Biochemist: The target is a bacterial ankyrin repeat domain-containing protein: MSRNDDMVKAGFENTLNYACATKNLNNIRNYLKNIKATILNKKCGYFGTPLHIACEDGALDIVKMLVEAGADLDIRNTVQETPFLWALHHKNESIALYLLENGANIHAVGCKKESALFISADKCSGTMTQFLIDQGLDVNQLASAKMNALEWTTSSGNVEGAKVLIENGIDIDYITPAFWWACRRNHKDLAAFLLSKGADISCVYKDKCELLIYICLNEYADVIKLLTDNNVDFGIKVKFNKNFIKFDGSPLERAIELNQRKIVEIITSR

The starting minibinder is: SDEEKRERKRREIEEIVRHVVKELTEQGGFKAPSEEEIEEAIDELMELIDDGPFTFYQVAKLFLKIVGR

Computed backbone of the complex, before any changes:
């Protein structure tokens, strides 16, 4: 069931939002002739405002029509993102730039206080990320729970975003934790990049090798090969009792016991 | 402690879920899940979302997928 079919099922077929979703330009123009702000900025469930829908879909022409009609550039959708943040989240960089040129708040933050820099570093080009830094967004600004933008890149595994953050002075203390999470989330290229930038690989042994046990259990072969090629010892004996997993042995021994043939071959072949 | 971190994660996920339910119910066209369905969805989200950094968007999207099937 498509988004547009879901909108019809929810009773939104006779709205500006649906006209934007279906890219019905004549219908959009008709709505905009004598538009009231309550209709122009109306949320349709989790589908958002007309401007959010156009930002999500990359429909720059429709974005321009809505902005010229006076759409609220900083209105938040159900997930608490402005149209500018929503455009970045969907990798629609030209729309994000257009919104900024028309006065959208570059300093808008998400619900966890994450800045546009967090979203761009995770979702967008290095060029977009560099632009935001050049506009004065702080590379080291922390979101809620002391989350940093480099850790955020581990969500998508965005190497270009991580590179730009490091080149622009991200705190070097963030590199090792981001490497750990890149491994945990199966992002081999990001993990390799962070190693090349000085991540302390010994972090993989912390907490009784929980990381090594986890990546073996999930058969993250490329990450396992990266670590093996960098002399990580999957044969270290541990006494592990966490998250309903209890064993006494090594990550390698556990992989053998569970018949995880591919990763056993990677670990043992030299 | 691991138990404290897990309890903090659960509270953050529940806060997001309840915000989404409240906002969508106020807009109309959203059939609010029961308290039992909400608790079951939170339990599922705890398994789907790791203990690392997560966004409001990640939680909300997964929640809506779980209850919108």
């Amino acid at each position: 069931m498509s988004r547009n079919d879901d909108m019809v099922k929810a009773g939104f077929e006779n709205t500006l939002n649906y006209a934007c979703a279906t890219k019905n330009l004549n219908n959009i123009r008709n709505y905009l002739k004598n538009i009231k702000a309550t209709i122009l900025n109306k949320k349709c469930g989790y589908f958002g405002t007309p401007l959010h829908i156009a930002c999500e879909d990359g429909a720059l022409d429709i974005v321009k029509m809505l902005v010229e009609a006076g759409a609220d550039l900083d209105i938040r959708n159900t997930v608490q993102e402005t149209p500018f943040l929503w455009a970045l989240h969907h990798k629609n960089e030209s729309i994000a730039l257009y919104l900024l040129e028309n006065g959208a708040n570059i300093h808008a933050v998400g619900c966890k206080k994450e800045s546009a820099l967090f979203i761009s570093a995770d979702k967008c080009s290095g060029t977009m990320t560099q632009f935001l830094i050049d506009q004065g967004l702080d590379v080291n600004q922390l979101a809620s729970a002391k989350m940093n933008a480099l850790e955020w890149t581990t969500s998508s595994g965005n190497v270009e975003g991580a590179k730009v953050l490091i080149e622009n002075g991200i705190d070097i203390d963030y590199i090792t934790p981001a490497f750990w999470w890149a491994c945990r989330r199966n992002h081999k290229d990001l993990a390799a990049f962070l190693l090349s930038k000085g991540a302390d690989i010994s972090c993989v042994y912390k907490d009784k090798c929980e990381l090594l046990i986890y990546i073996c259990l999930n058969e993250y072969a490329d990450v396992i090969k990266l670590l093996t090629d960098n002399n990580v010892d999957f044969g270290i004996k541990v006494k592990f009792n966490k998250n309903f997993i209890k064993f006494d042995g090594s990550p390698l021994e556990r992989a053998i016991e569970l018949n995880q043939r591919k990763i056993v071959e990677i670990i043992t072949s030299r | 402690s691991d138990e404290e971190k897990r309890e903090r994660k659960r509270r953050e996920i529940e806060e997001i879920v309840r915000h989404v339910v409240k906002e969508l119910t106020e807009q109309g066209g959203f059939k609010a899940p029961s308290e039992e369905e909400i608790e079951e969805a939170i339990d599922e989200l705890m398994e789907l979302i790791d203990d690392g950094p997560f966004t409001f968007y990640q939680v909300a999207k997964l929640f809506l997928k779980i209850v919108g099937r």

All structures and binding changes here are computational predictions, unconfirmed by measurement.

What does the binder mutation Ala60→Tyr do to binding?

Structural biologist: Predicted binding becomes stronger. Ala60, in helix 3, only grazes the target's Val79, whereas tyrosine lies against Tyr46, Thr78 and Val79. The ring probably fills space that a methyl group leaves empty. This becomes the working design.

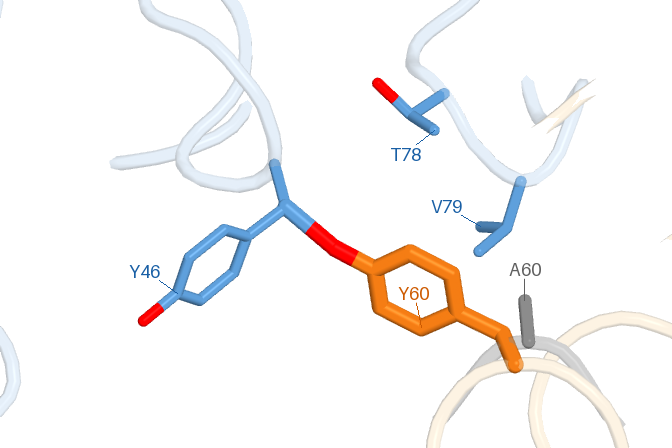
Ala60→Tyr beside target Tyr46, Thr78 and Val79, with the old side chain gray, the new one orange and target residues blue. Throughout, dashed lines are the polar contacts of just the one model drawn; the text goes by what most predictions agree on, which may be fewer bonds.

Biochemist: What affinity change is expected for Asp50→Tyr/Tyr57→Gln?

Structural biologist: A large decrease, with no reliable placement of the binder. Asp50, in a loop, rests on the target's Trp181 and forms a salt bridge with Arg185, while Tyr57 in helix 3 meets target Trp86 and His89. Losing either the charge or that ring could be responsible.

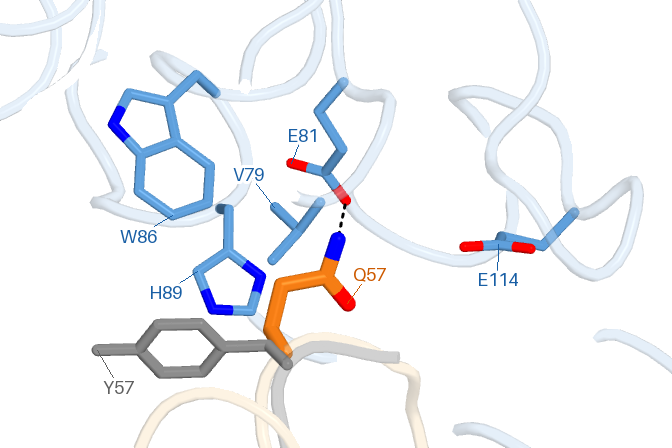
Tyr57→Gln near target Val79, Trp86 and His89.

Biochemist: Is Asp50→Trp enhancing, neutral or detrimental?

Structural biologist: Strongly detrimental in the prediction, and the binding mode becomes uncertain. Tryptophan offers plenty of surface to the target's Trp181, but has no negative charge for Arg185 and may also be too bulky.

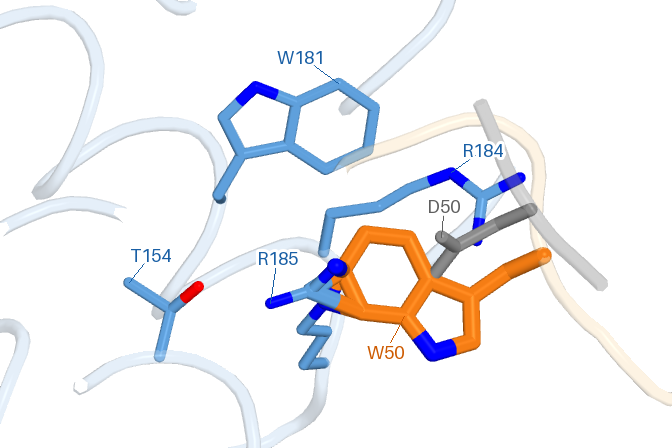
Asp50→Trp near target Trp181, Arg184 and Arg185.

Biochemist: Is Asp2→Leu/Glu47→Gln an upgrade over the working design?

Structural biologist: No, it's predicted to be a sideways move. Position 2, in helix 1, skims the target's Lys242 before and after. In helix 2, position 47 loses a faint contact with target Phe244. Both seem peripheral, and neither mutation is kept.

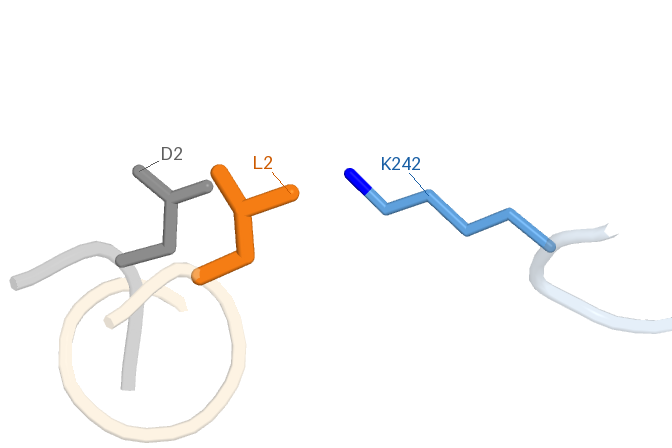
Asp2→Leu beside target Lys242.

Biochemist: Does binding get worse or better with Asp50→Gly?

Structural biologist: Much worse, the prediction says, with no dependable pose. Glycine cannot crowd anything, so bulk alone doesn't explain this position. The likelier common cause is losing the carboxylate that pairs with the target's Arg185, though glycine may also loosen the loop.

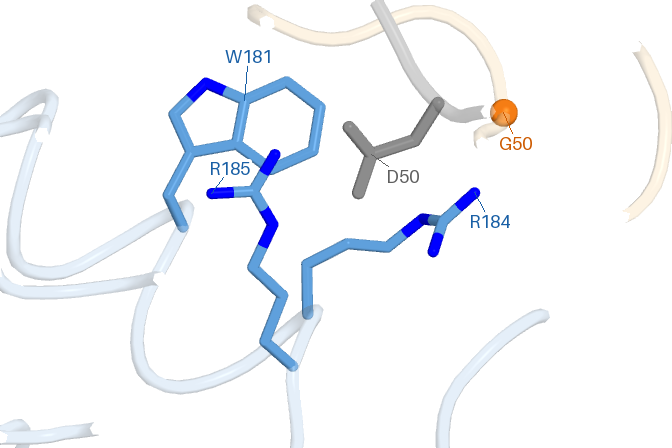
Asp50→Gly near target Trp181, Arg184 and Arg185.

Biochemist: Would you call Thr55→Ser affinity-enhancing, affinity-reducing or neutral?

Structural biologist: Affinity-enhancing, as modelled. This loop position sits against the target's Trp152 with either residue, and the binder's Pro53 stops packing against target Arg185. The contacts don't explain the gain, though dropping a methyl group may ease a tight fit. Ser55 joins the working design.

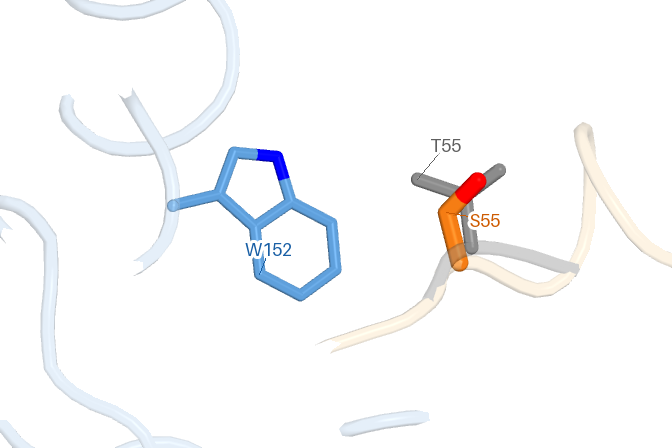
Thr55→Ser beside target Trp152.

Biochemist: What consequence does Asp50→Ser/Phe56→Tyr have?

Structural biologist: Predicted binding becomes far weaker, and the complex has no trustworthy arrangement. In the working design, Asp50 now pairs with both Arg184 and Arg185 of the target, and Phe56 in helix 3 contacts target Val79 and Cys111. Losing the acid could suffice, so the hydroxyl added at 56 can't be judged.

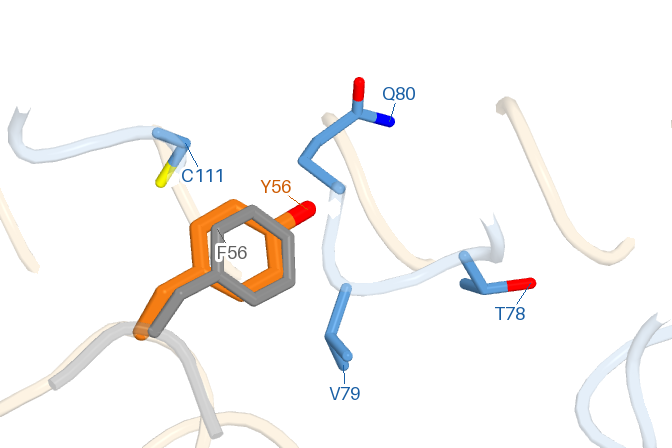
Phe56→Tyr near target Thr78, Val79 and Cys111.

Biochemist: How is affinity expected to change with His19→Ser/Leu24→Met?

Structural biologist: It increases, although both helix 1 positions lose contacts. His19 hydrogen-bonds to the target's Gln80, while serine just brushes Thr78. Leu24 touches target Gly45, Tyr46 and Thr78, and methionine keeps only Tyr46. The binder's Gln27 also leaves target Lys43.

However, binder Phe30 settles onto target Ala10 and Phe47, and binder Phe56 reaches target Lys112. The benefit may come from that resettling, and neither mutation can take sole credit. Both are kept.

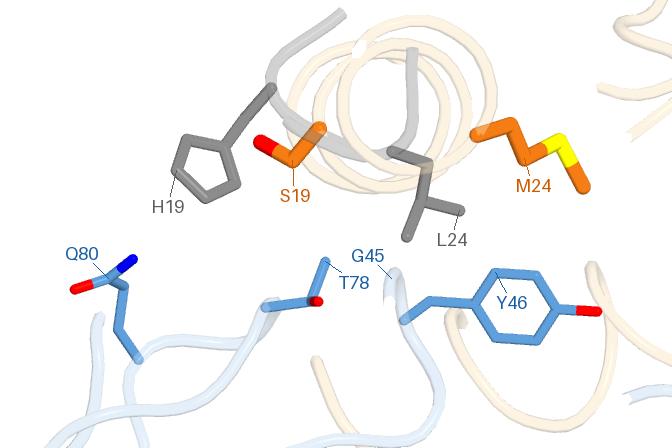
Leu24→Met and His19→Ser near target Gly45, Tyr46, Thr78 and Gln80.

Biochemist: How would you classify the effect of Phe56→Arg?

Structural biologist: Detrimental, by the prediction. Phenylalanine lies against the target's Cys111 and Lys112. Arginine keeps Cys111 and hydrogen-bonds to the Val79 backbone, but loses Lys112, while binder Phe30 picks up target Asp6. A positive charge probably sits poorly beside that lysine and its nonpolar neighbors.

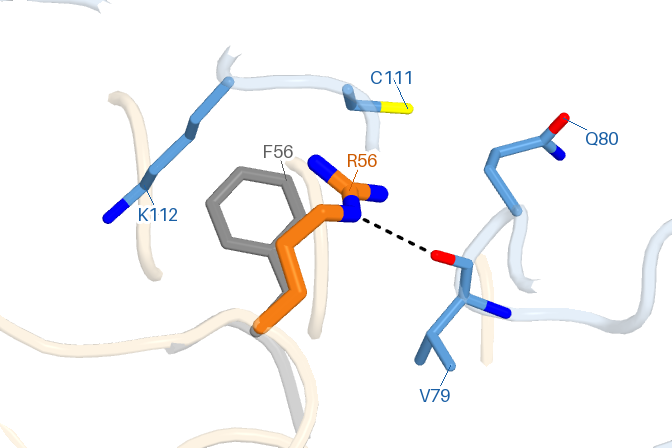
Phe56→Arg among target Val79, Cys111 and Lys112.

Biochemist: Does Glu12→Arg/Phe56→His improve on the working design?

Structural biologist: No, it's a large predicted downgrade, leaving the binder's position in doubt. Glu12, in helix 1, forms a salt bridge with the target's Lys112, which arginine would repel. Histidine also brings a more polar ring to target Cys111 and Lys112. Either could hurt.

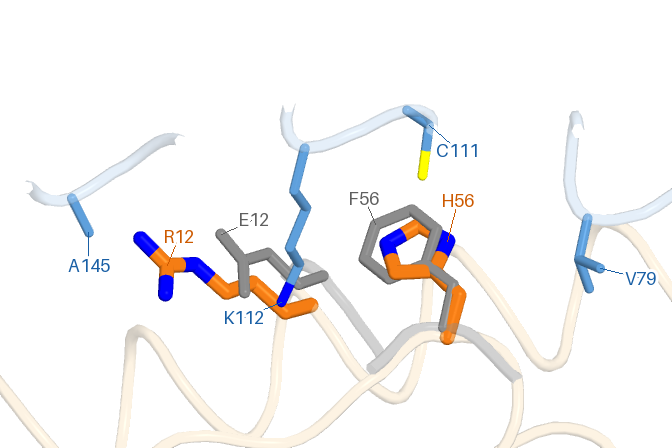
Phe56→His and Glu12→Arg near target Val79, Cys111 and Lys112.

Biochemist: Is binding worse or better with Asp50→Tyr alone?

Structural biologist: Most likely much worse, as the model finds no convincing pose. A neutral ring cannot replace the salt bridges to the target's Arg184 and Arg185. This mutation does the damage even with binder Tyr57 intact, so the earlier pairing tells us little about Gln57.

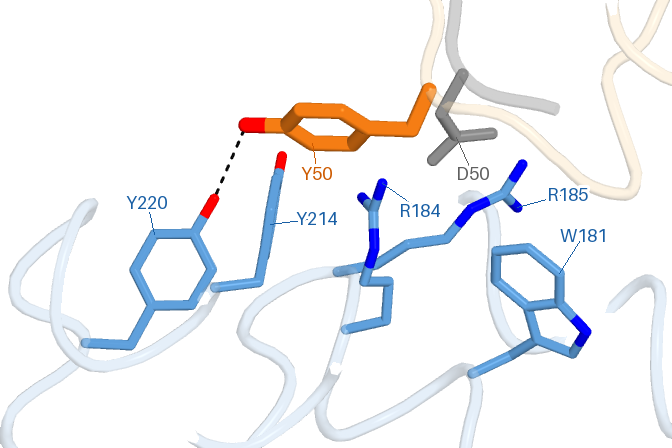
Asp50→Tyr near target Trp181, Arg184 and Arg185.

Biochemist: Does Gly28→Glu/Asp51→His enhance affinity, reduce it or leave it alone?

Structural biologist: It sharply reduces predicted affinity. Both are loop positions with only glancing contacts before and after, 28 with the target's Ala10 and 51 with Trp181, so the contacts offer no explanation. Glycine permits unusual backbone angles and aspartate often stabilizes turns, so loop shape might be involved.

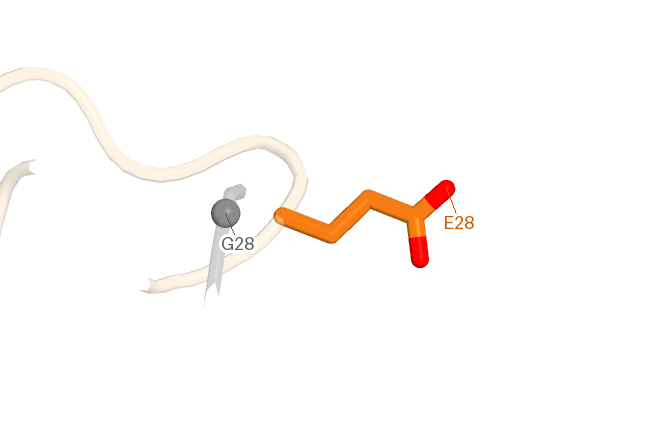
Gly28→Glu, with no target residue close enough to draw.

Biochemist: What happens to binding with Phe56→Val?

Structural biologist: Predicted binding is essentially unchanged. Valine keeps the target's Cys111 and Lys112 and adds Val79, while binder Lys61 gains a salt bridge with target Glu56. Taken with the arginine result, this suggests that nonpolar character matters more here than a ring. The working design retains Phe56.

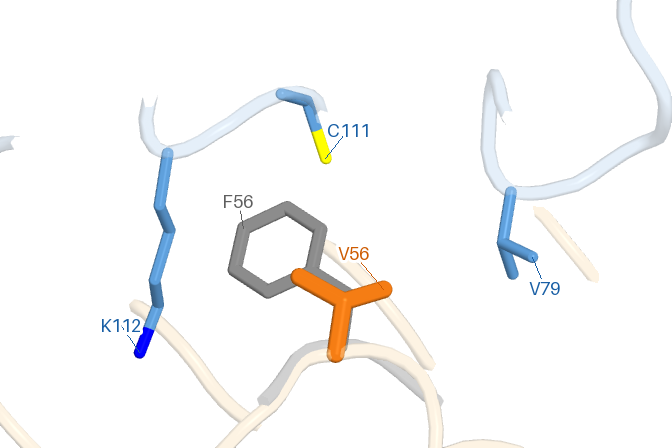
Phe56→Val among target Val79, Cys111 and Lys112.

Biochemist: What affinity change should we expect from Ser55→Met?

Structural biologist: A large decrease, and the prediction no longer places the binder securely. Serine fits against the target's Trp152, as threonine does somewhat less favorably. Methionine is much longer and lacks their hydroxyl, so the site probably wants something small, and perhaps polar.

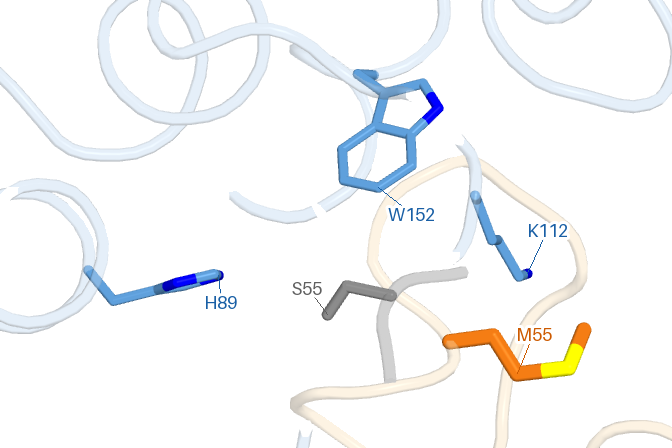
Ser55→Met, laid onto the earlier design's pose, near target His89, Lys112 and Trp152.

Biochemist: Does Asp2→Gln count as enhancing, neutral or detrimental?

Structural biologist: Neutral, as computed. Asp2 forms a salt bridge with the target's Lys242 in the working design, and glutamine makes only a fleeting contact. That bridge comes and goes between designs and seems to contribute little. Asp2 stays.

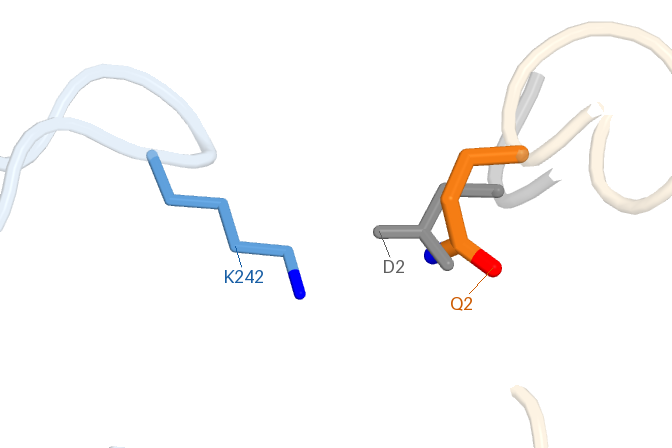
Asp2→Gln beside target Lys242.

Biochemist: Is Ile16→Met/Glu23→Asp an upgrade?

Structural biologist: Yes, a predicted upgrade. Both sit in helix 1. Asp23 preserves glutamate's salt bridge with the target's Lys43 and its contacts with Gly45 and Thr78, then adds Tyr46 and a hydrogen bond to Thr78. Position 16 trades packing against target Val79 for light contact with Cys111 and Lys112.

Elsewhere, binder Phe30 gains target Asp6, and binder Phe56 exchanges target Lys112 for Thr78. The shorter acid may fit more snugly, but its share can't be separated from methionine's. Both enter the working design.

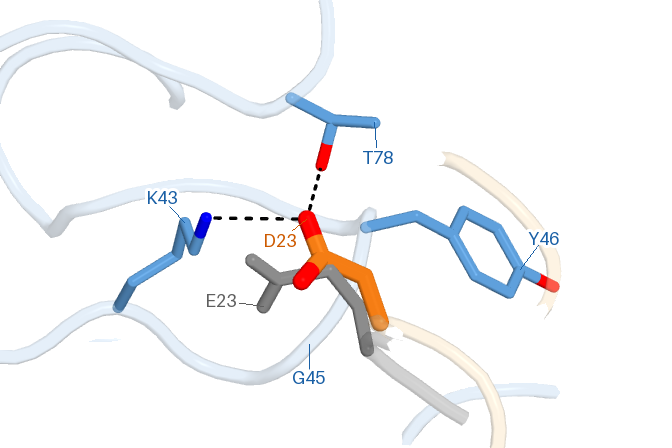
Glu23→Asp among target Lys43, Gly45, Tyr46 and Thr78.

Biochemist: Does binding get better or worse with Asp51→Gly/Leu64→Met?

Structural biologist: Far worse, most likely, with no clear modelled pose. Leu64, in helix 3, rests on the target's Tyr46, while Asp51 hardly reaches target Trp181. Both designs that replace Asp51 fare badly, hinting at a role in shaping its loop, but each carries a second mutation.

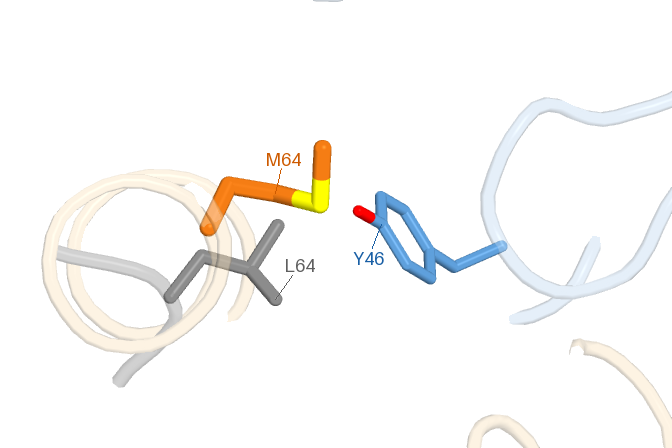
Leu64→Met beside target Tyr46.

Biochemist: Which design comes out best overall?

Structural biologist: The one carrying Ile16→Met/His19→Ser/Glu23→Asp/Leu24→Met/Thr55→Ser/Ala60→Tyr. It is predicted to bind far better than the starting design, with a confidently modelled interface.

Its sequence is: SDEEKRERKRREIEEMVRSVVKDMTEQGGFKAPSEEEIEEAIDELMELIDDGPFSFYQVYKLFLKIVGR

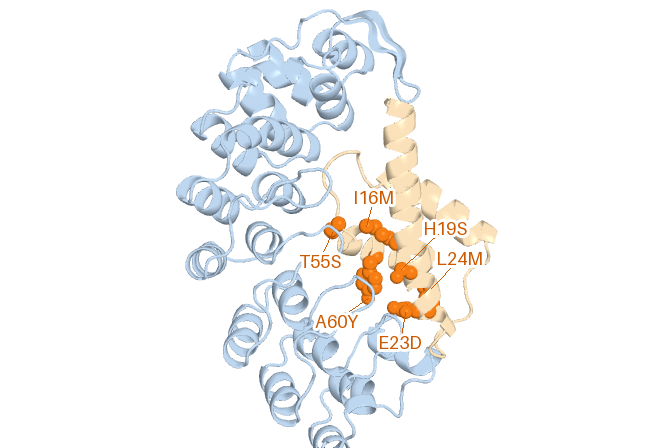
The whole final complex, with the target pale blue, the binder pale orange and side chains that differ from the start as orange spheres.

Biochemist: So what does this target want from a binder?

Structural biologist: The predictions favor acids facing its basic residues. The clearest case is binder Asp50, against the target's Arg184, Arg185 and Trp181. Binder Asp23 and Glu12 pair with target Lys43 and Lys112, though neither is tested alone.

They also favor covering the target's Tyr46, Thr78 and Val79 with aromatic and nonpolar side chains. Binder Tyr60 has the most direct support, and in the final model it also hydrogen-bonds to the Tyr46 backbone. Binder Val20, Met24, Phe30 and Leu64 surround that patch. Position 56 suits a nonpolar residue, phenylalanine or valine, beside target Val79 and Cys111.

Against target Trp152, the preference is for a small residue at binder position 55, with serine the best tried and Pro53 packed nearby. Binder Tyr57 covers target Trp86, His89 and His90, while position 2 seems to matter little.

The predictions argue against removing the acid at 50, putting a long side chain at 55 or placing a positive charge at 56. More tentatively, they favor leaving the binder's loop residues Gly28 and Asp51 alone, even though these scarcely touch the target.